Client: My target is a bacterial protein of the lysozyme inhibitor LprI family, possibly a single domain of it: MYIPCQRISWMLGTAMSMALPSAQAATACEDKAQNQAQLTACAAADLKQANARLNQLYREMQTRLSGDQRTVKLLVDAQKKWLGFRDAECALQTVRTTGGSIQSMNVASCLAALTQSRAKDFENLLGCSLAAGEQERASCAIPREASR

My starting design is a 93-residue minibinder: SLAEELYKDLAELAQRILRGEAKDPEEELKKIKEKYTAKAAKSPKMLKFVKKMVNILGDDIKNILNGGPNTPEYIESILKTLKRIMERVIAQQ

Predicted complex (target, then binder):
Amino acid sequence: MYIPCQRISWMLGTAMSMALPSAQAATACEDKAQNQAQLTACAAADLKQANARLNQLYREMQTRLSGDQRTVKLLVDAQKKWLGFRDAECALQTVRTTGGSIQSMNVASCLAALTQSRAKDFENLLGCSLAAGEQERASCAIPREASR
Amino acid sequence: SLAEELYKDLAELAQRILRGEAKDPEEELKKIKEKYTAKAAKSPKMLKFVKKMVNILGDDIKNILNGGPNTPEYIESILKTLKRIMERVIAQQ
Repeated sequence: MYIPCQRISWMLGTAMSMALPSAQAATACEDKAQNQAQLTACAAADLKQANARLNQLYREMQTRLSGDQRTVKLLVDAQKKWLGFRDAECALQTVRTTGGSIQSMNVASCLAALTQSRAKDFENLLGCSLAAGEQERASCAIPREASR
Repeated sequence: SLAEELYKDLAELAQRILRGEAKDPEEELKKIKEKYTAKAAKSPKMLKFVKKMVNILGDDIKNILNGGPNTPEYIESILKTLKRIMERVIAQQ
């Protein structure tokens, strides 16, 4: 009976109303690519963009938590563990192409996808107070805005 | 379409490489390049597409010949990349 909010988000949140908005930027880069090395550079650029977006959301959450050091510590710990998970998961997912010329592309693509999924989780955390009533807003981990 | 025909020929070559049936994979790839370069001669966009597809598989063939992985999973990953590129070109027509 643990993680009830995460079970609920599996139902419909993962259906994602938008198929792949960042896929069009990746597609434009891949359209110009002429070889495997340039496809790898495209995947690395996607990862860089996903990291930048995640960092932007992470800083927004820290700003909203100004003065709430207990919750900041929870956020920091969760993110450290998530980074370790991301790296390990992508090593596992790409193990079958180890040693191949496509390995770097496959790893970067996996990292980008997991980073984009984490960014969506942060967007949901930041949007909690918008979906909740006044009493339910107090239960959101990330308040809508620091009023003070 | 020309894009689908090229993909099918490249996929067949990749599968023959996996099965150990391609005696000279680089020569077979060169022949596929020549065939489709001729078919695409009037379209700069299709010439770029042919060169890209052949370069990607060529990079993988060189890696395999240098002792890199030649497994069903690796070949499938290559073919997924080639298929994605083919589908993109078709969608842009």

Where does it sit?

Consultant: Mainly its third and fourth helices cover the target's Thr27 to Leu39 and Arg96 to Asn106, both part helix and part loop. All structures and effects here are computed predictions, not measurements. Each mutant is compared with the baseline, the best design so far.

Client: How would Asp60 to His with Asn70 to Val change the interaction?

Consultant: It is predicted to strengthen, making this the baseline. In helix 3, Asp60 hydrogen-bonds to target Ser101. His60 keeps that bond, adds one to target Gln36, and packs against both and Ile102. Loop position 70 has no steady contact either way, so the ring bridging both target stretches probably helps, though neither edit is isolated.

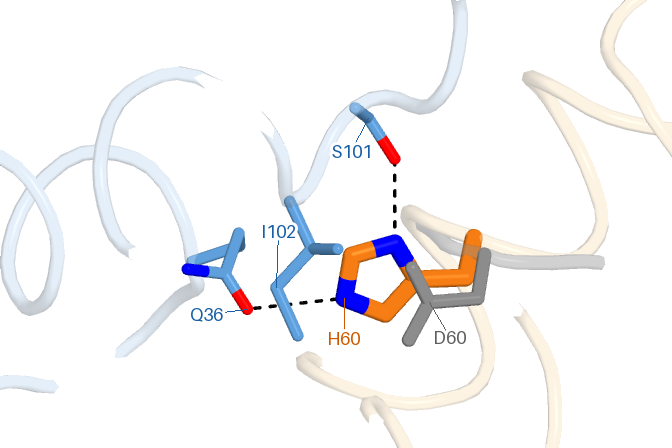
Asp60 to His beside target Gln36, Ser101 and Ile102, with the old side chain gray, the new orange and the target blue. Here and below, any dashes link polar atoms that lie close in one sampled model; the text goes by what most predictions agree on, which may be fewer bonds.

Client: Is Tyr74 to Ile with Arg84 to Tyr expected to keep, gain or lose binding?

Consultant: A large gain is predicted, and both edits join the baseline. In helix 4, Ile74 gives up tyrosine's hydrogen bonds to target Ser101 and its contact with Ile102, resting on Thr97 and Gly100. A compact hydrophobic group may fit that loop better. Tyr84 replaces a salt bridge to target Glu30 with a hydrogen bond and packing. This pair alone cannot assign the credit.

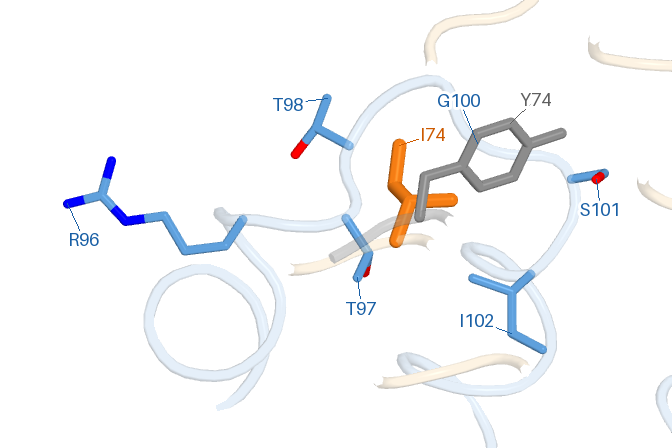
Tyr74 to Ile beside target Thr97, Gly100, Ser101 and Ile102.

Client: Would Thr37 to Ser with Gln92 to Arg be a step backward?

Consultant: No, the prediction is more like standing still, so neither is kept. Position 37, in helix 2, has no steady target contact. Near the end of helix 4, Arg92 turns a hydrogen bond with target Asp31 into a salt bridge, without evident benefit.

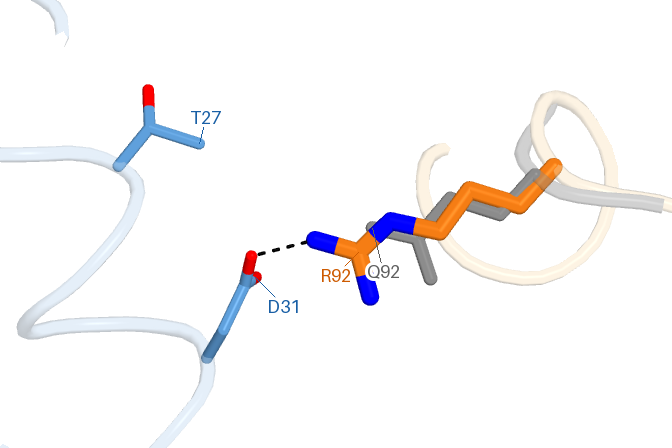
Gln92 to Arg beside target Thr27 and Asp31.

Client: With Asp59 to His and Gln92 to Met, would the binder lose grip?

Consultant: Yes, its predicted grip loosens greatly, and the baseline stays. Asp59, in helix 3, hydrogen-bonds to the backbone of target Gln36, and Gln92 to target Asp31. Histidine may not fit, and methionine cannot donate such a bond. The mutant has no reliable placement, so these are inferences from the old contacts.

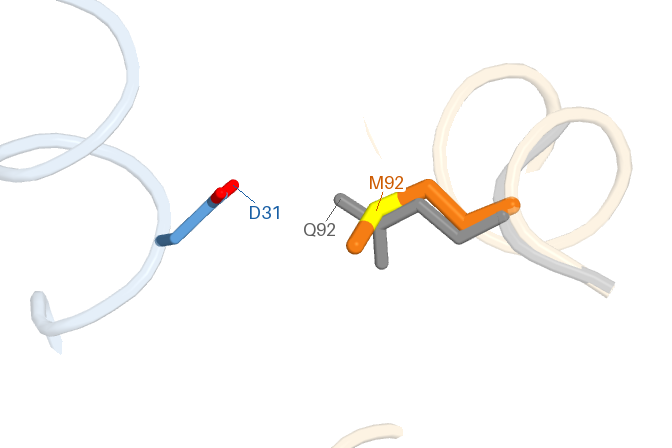
Gln92 to Met, laid onto the baseline's pose, beside target Asp31.

Client: Judge Thr71 to Gly with Arg88 to Ala: does binding drop?

Consultant: Yes, predicted binding drops steeply, leaving no dependable pose. Loop residue Thr71 only grazes target Arg96, whereas Arg88, in helix 4, lies against target Thr27 and forms a salt bridge with Asp31. Alanine lacks that reach and charge, though glycine could also loosen the loop.

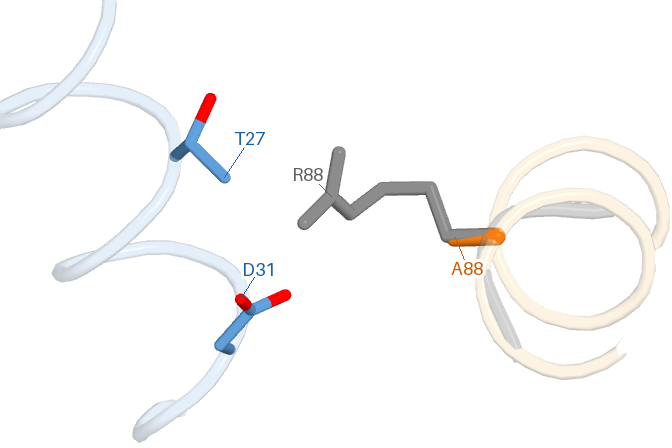
Arg88 to Ala, laid onto the baseline's pose, beside target Thr27 and Asp31.

Client: If Glu73 to His and Thr81 to Leu were the only differences, would binding remain the same?

Consultant: No, it is expected to decrease greatly, with the placement uncertain. In helix 4, Glu73 rests against target Arg96 and Thr81 against target Met105. Histidine removes a negative charge beside the arginine, and leucine may crowd the methionine.

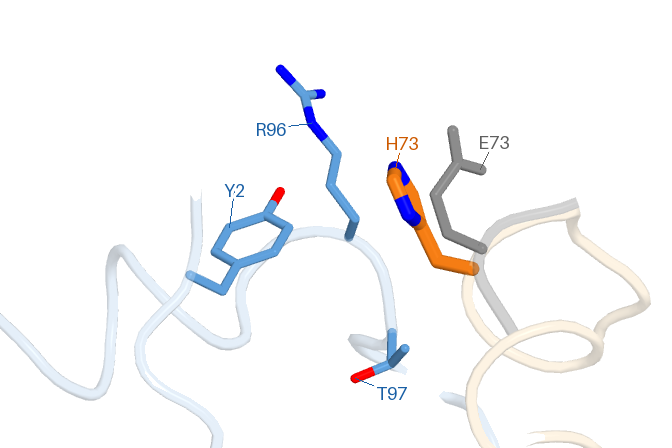
Glu73 to His, laid onto the baseline's pose, beside target Arg96 and Thr97.

Client: How would Lys52 to Ile with Asp59 to Thr change the interaction?

Consultant: It is predicted to weaken greatly, with no clear pose. From helix 3, Lys52 hydrogen-bonds to the target backbone at Glu30 and Ala33, which isoleucine's side chain cannot do. Threonine may also miss Asp59's bond to the backbone of target Gln36.

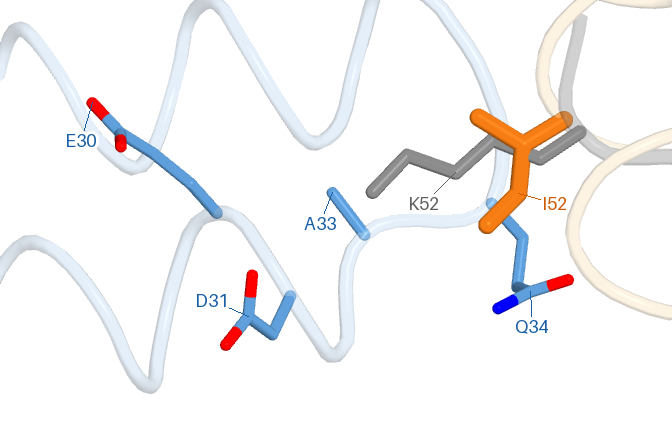
Lys52 to Ile, laid onto the baseline's pose, beside target Glu30, Asp31, Ala33 and Gln34.

Client: Should Ser77 to Asn with Lys80 to Gln keep, gain or lose binding?

Consultant: A large loss is predicted, without a trustworthy pose. Ser77, in helix 4, fits against target Ile102 and hydrogen-bonds to Asn106, so asparagine may be too big. Lys80 has no steady contact but cannot be cleared.

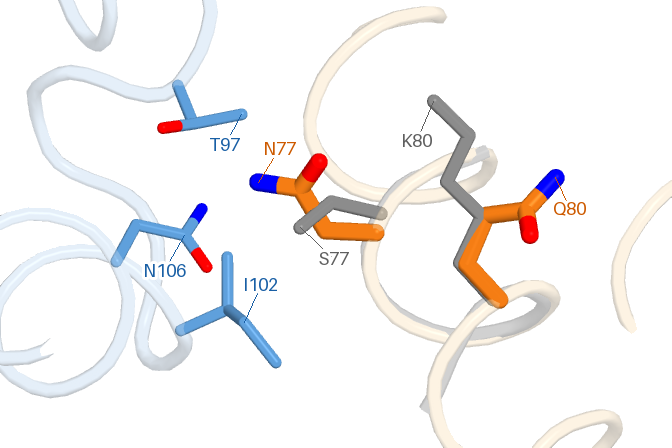
Ser77 to Asn and Lys80 to Gln, laid onto the baseline's pose, with target Thr97, Ile102 and Asn106.

Client: Would Lys52 to Asp with His60 to Asn be a step backward?

Consultant: Yes, predicted binding is far worse and the pose unresolved. Asp52 cannot donate lysine's hydrogen bonds and brings negative charge near target Glu30. Asn60 stays polar but lacks the ring that lies against target Gln36, Ser101 and Ile102.

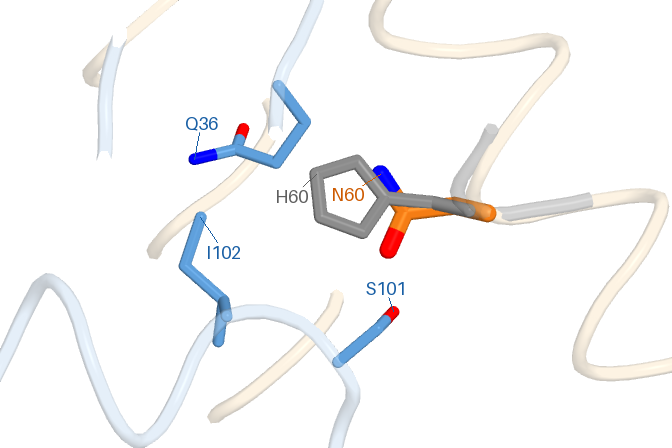
His60 to Asn, laid onto the baseline's pose, beside target Gln36, Ser101 and Ile102.

Client: Would Ser77 to Thr with Glu87 to Gln loosen the grip?

Consultant: Yes, the modelled grip is much looser, with no settled placement. Threonine keeps the hydroxyl that bonds to target Asn106, but its methyl may crowd Ile102. That fits the asparagine result, although Glu87, despite lacking steady contact, could contribute.

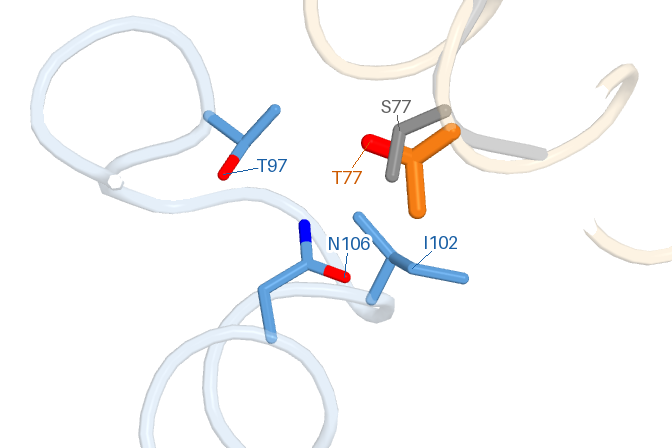
Ser77 to Thr, laid onto the baseline's pose, beside target Thr97, Ile102 and Asn106.

Client: Judge Asn63 to His with Glu73 to Ile: does binding drop?

Consultant: Yes, sharply in the prediction, and the pose is uncertain. Asn63, in helix 3, sits against target Ser101, where a ring may lack room. Isoleucine, like histidine earlier, removes the acid beside target Arg96.

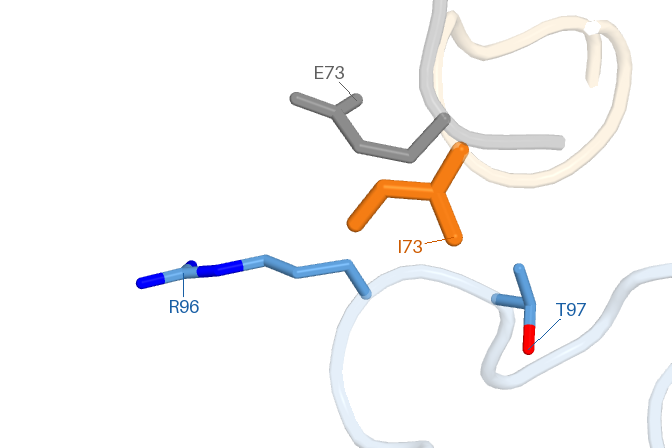
Glu73 to Ile, laid onto the baseline's pose, beside target Arg96 and Thr97.

Client: With only Ile78 to Tyr and Tyr84 to Gly, would binding remain the same?

Consultant: No, a large decrease is predicted, with no reliable pose. Ile78 just brushes target Ile102, and a bulky ring may disturb the fit of helix 4. Gly84 removes the side chain that engages target Glu30 and may destabilize that helix.

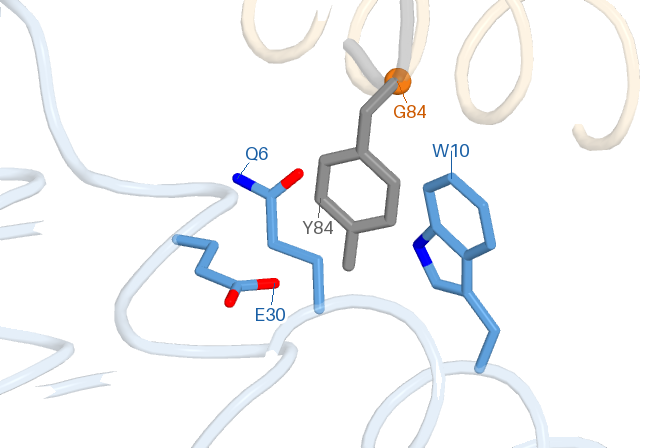
Tyr84 to Gly, laid onto the baseline's pose, with target Gln6, Trp10 and Glu30.

Client: How would Asn63 to Glu with Tyr84 to Leu change the interaction?

Consultant: It is expected to weaken greatly, leaving the placement unclear. Glutamate adds length and charge beside target Ser101, while leucine cannot replace tyrosine's hydrogen bond to target Glu30.

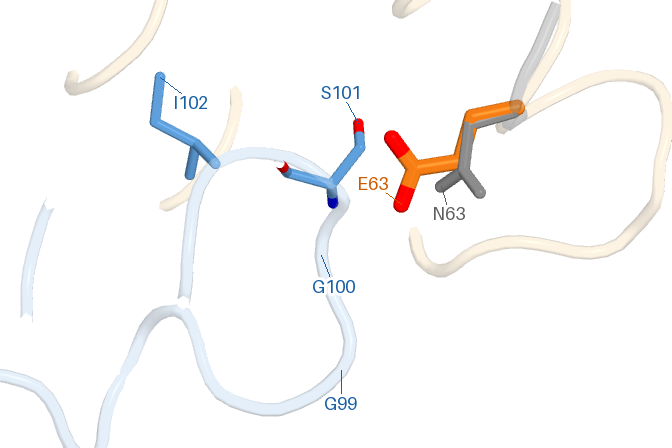
Asn63 to Glu, laid onto the baseline's pose, beside target Gly99 through Ile102.

Client: Should Asn63 to Gln with Tyr84 to Met keep, gain or lose binding?

Consultant: Again a large predicted loss, without a dependable pose. Gln63 is neutral, so charge beside target Ser101 cannot explain both results. Extra length might, as might Met84's lack of a hydrogen-bond donor for target Glu30.

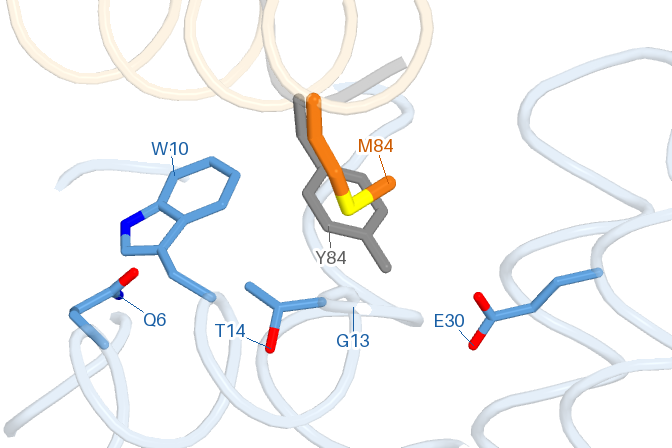
Tyr84 to Met with target Gln6, Trp10, Gly13, Thr14 and Glu30.

Client: Would Thr37 to Ser with Tyr84 to Arg be a step backward?

Consultant: No, it is a predicted step forward and becomes the baseline. Arg84 restores the salt bridge to target Glu30. Ser37 has no steady contact and showed no benefit in its earlier pairing, so arginine is the likelier cause. That also suggests Ile74 drove the earlier large gain.

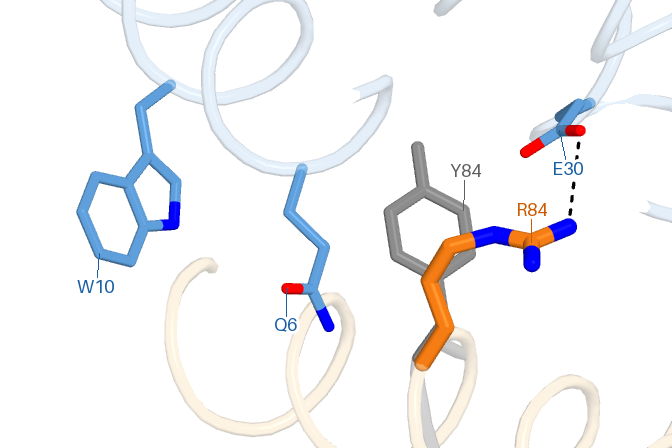
Tyr84 to Arg with target Gln6, Trp10 and Glu30.

Client: Would Ile56 to Leu with Glu73 to Met loosen the grip?

Consultant: Yes, the predicted grip loosens greatly, and the baseline stays. In helix 3, Leu56 keeps isoleucine's contacts with target Asn35 and Leu39 and adds Gln36. Met73 still touches target Arg96. Binder Lys52 trades packing against target Gln34 for a backbone hydrogen bond at Asp31. These contacts do not explain the loss, though the missing charge at 73 may matter.

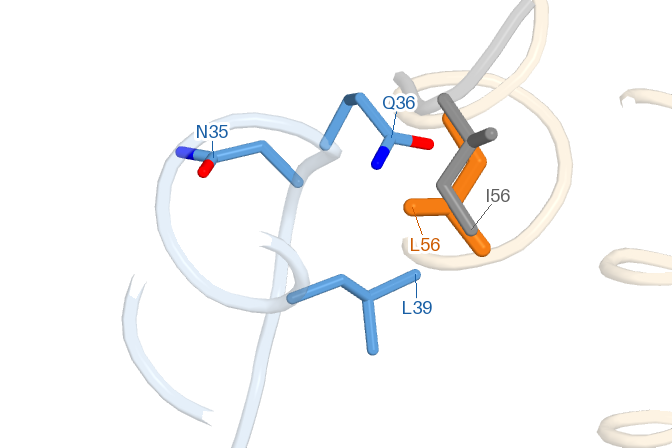
Ile56 to Leu beside target Asn35, Gln36 and Leu39.

Client: Judge Ile56 to Gly with Ile85 to Tyr: does binding drop?

Consultant: Yes, predicted binding falls steeply, with no clear pose. Glycine removes the side chain covering target Asn35 and Leu39. Ile85, in helix 4, only skims that leucine, and tyrosine may be too bulky there.

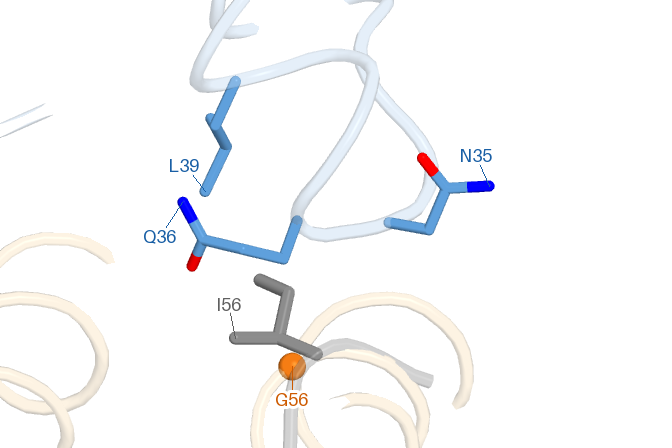
Ile56 to Gly, laid onto the baseline's pose, beside target Asn35, Gln36 and Leu39.

Client: Which design comes out best?

Consultant: The one carrying Thr37 to Ser, Asp60 to His, Asn70 to Val and Tyr74 to Ile, with Arg84 restored. It is predicted to bind far better than the start, with a confidently modelled interface: SLAEELYKDLAELAQRILRGEAKDPEEELKKIKEKYSAKAAKSPKMLKFVKKMVNILGDHIKNILNGGPVTPEIIESILKTLKRIMERVIAQQ

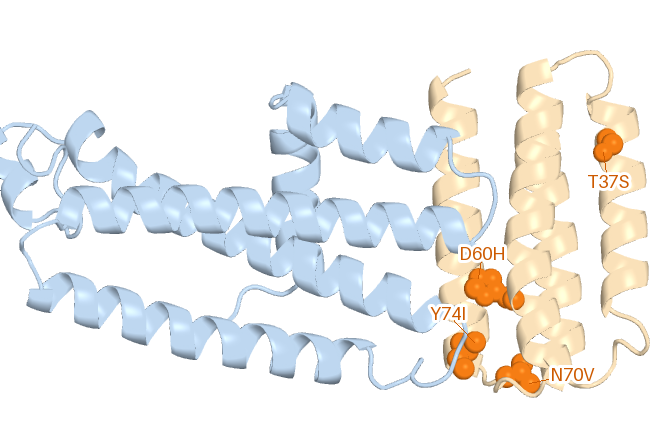
The final complex, target pale blue and binder pale orange, with side chains that differ from the start as orange spheres.

Client: What does this target want from a binder?

Consultant: On helix 3, the predictions favor Lys52, Asn55 and Asp59 hydrogen-bonding to the target's backbone, Ile56 covering its Leu39, His60 bridging its Gln36 and Ser101, and a modestly sized Asn63. On helix 4, they favor acidic Glu73 near target Arg96, hydrophobic Ile74 against its Thr97 and Gly100, small Ser77 and Thr81 at its Asn106 and Met105, and arginines at 84 and 88 for its Glu30 and Asp31.

They disfavor extra bulk at binder positions 63, 77, 78, 81 and 85, glycine in the interface helices, and removing the charges at 52, 59, 73 and 88. Every mutant pairs edits, so each preference remains an inference.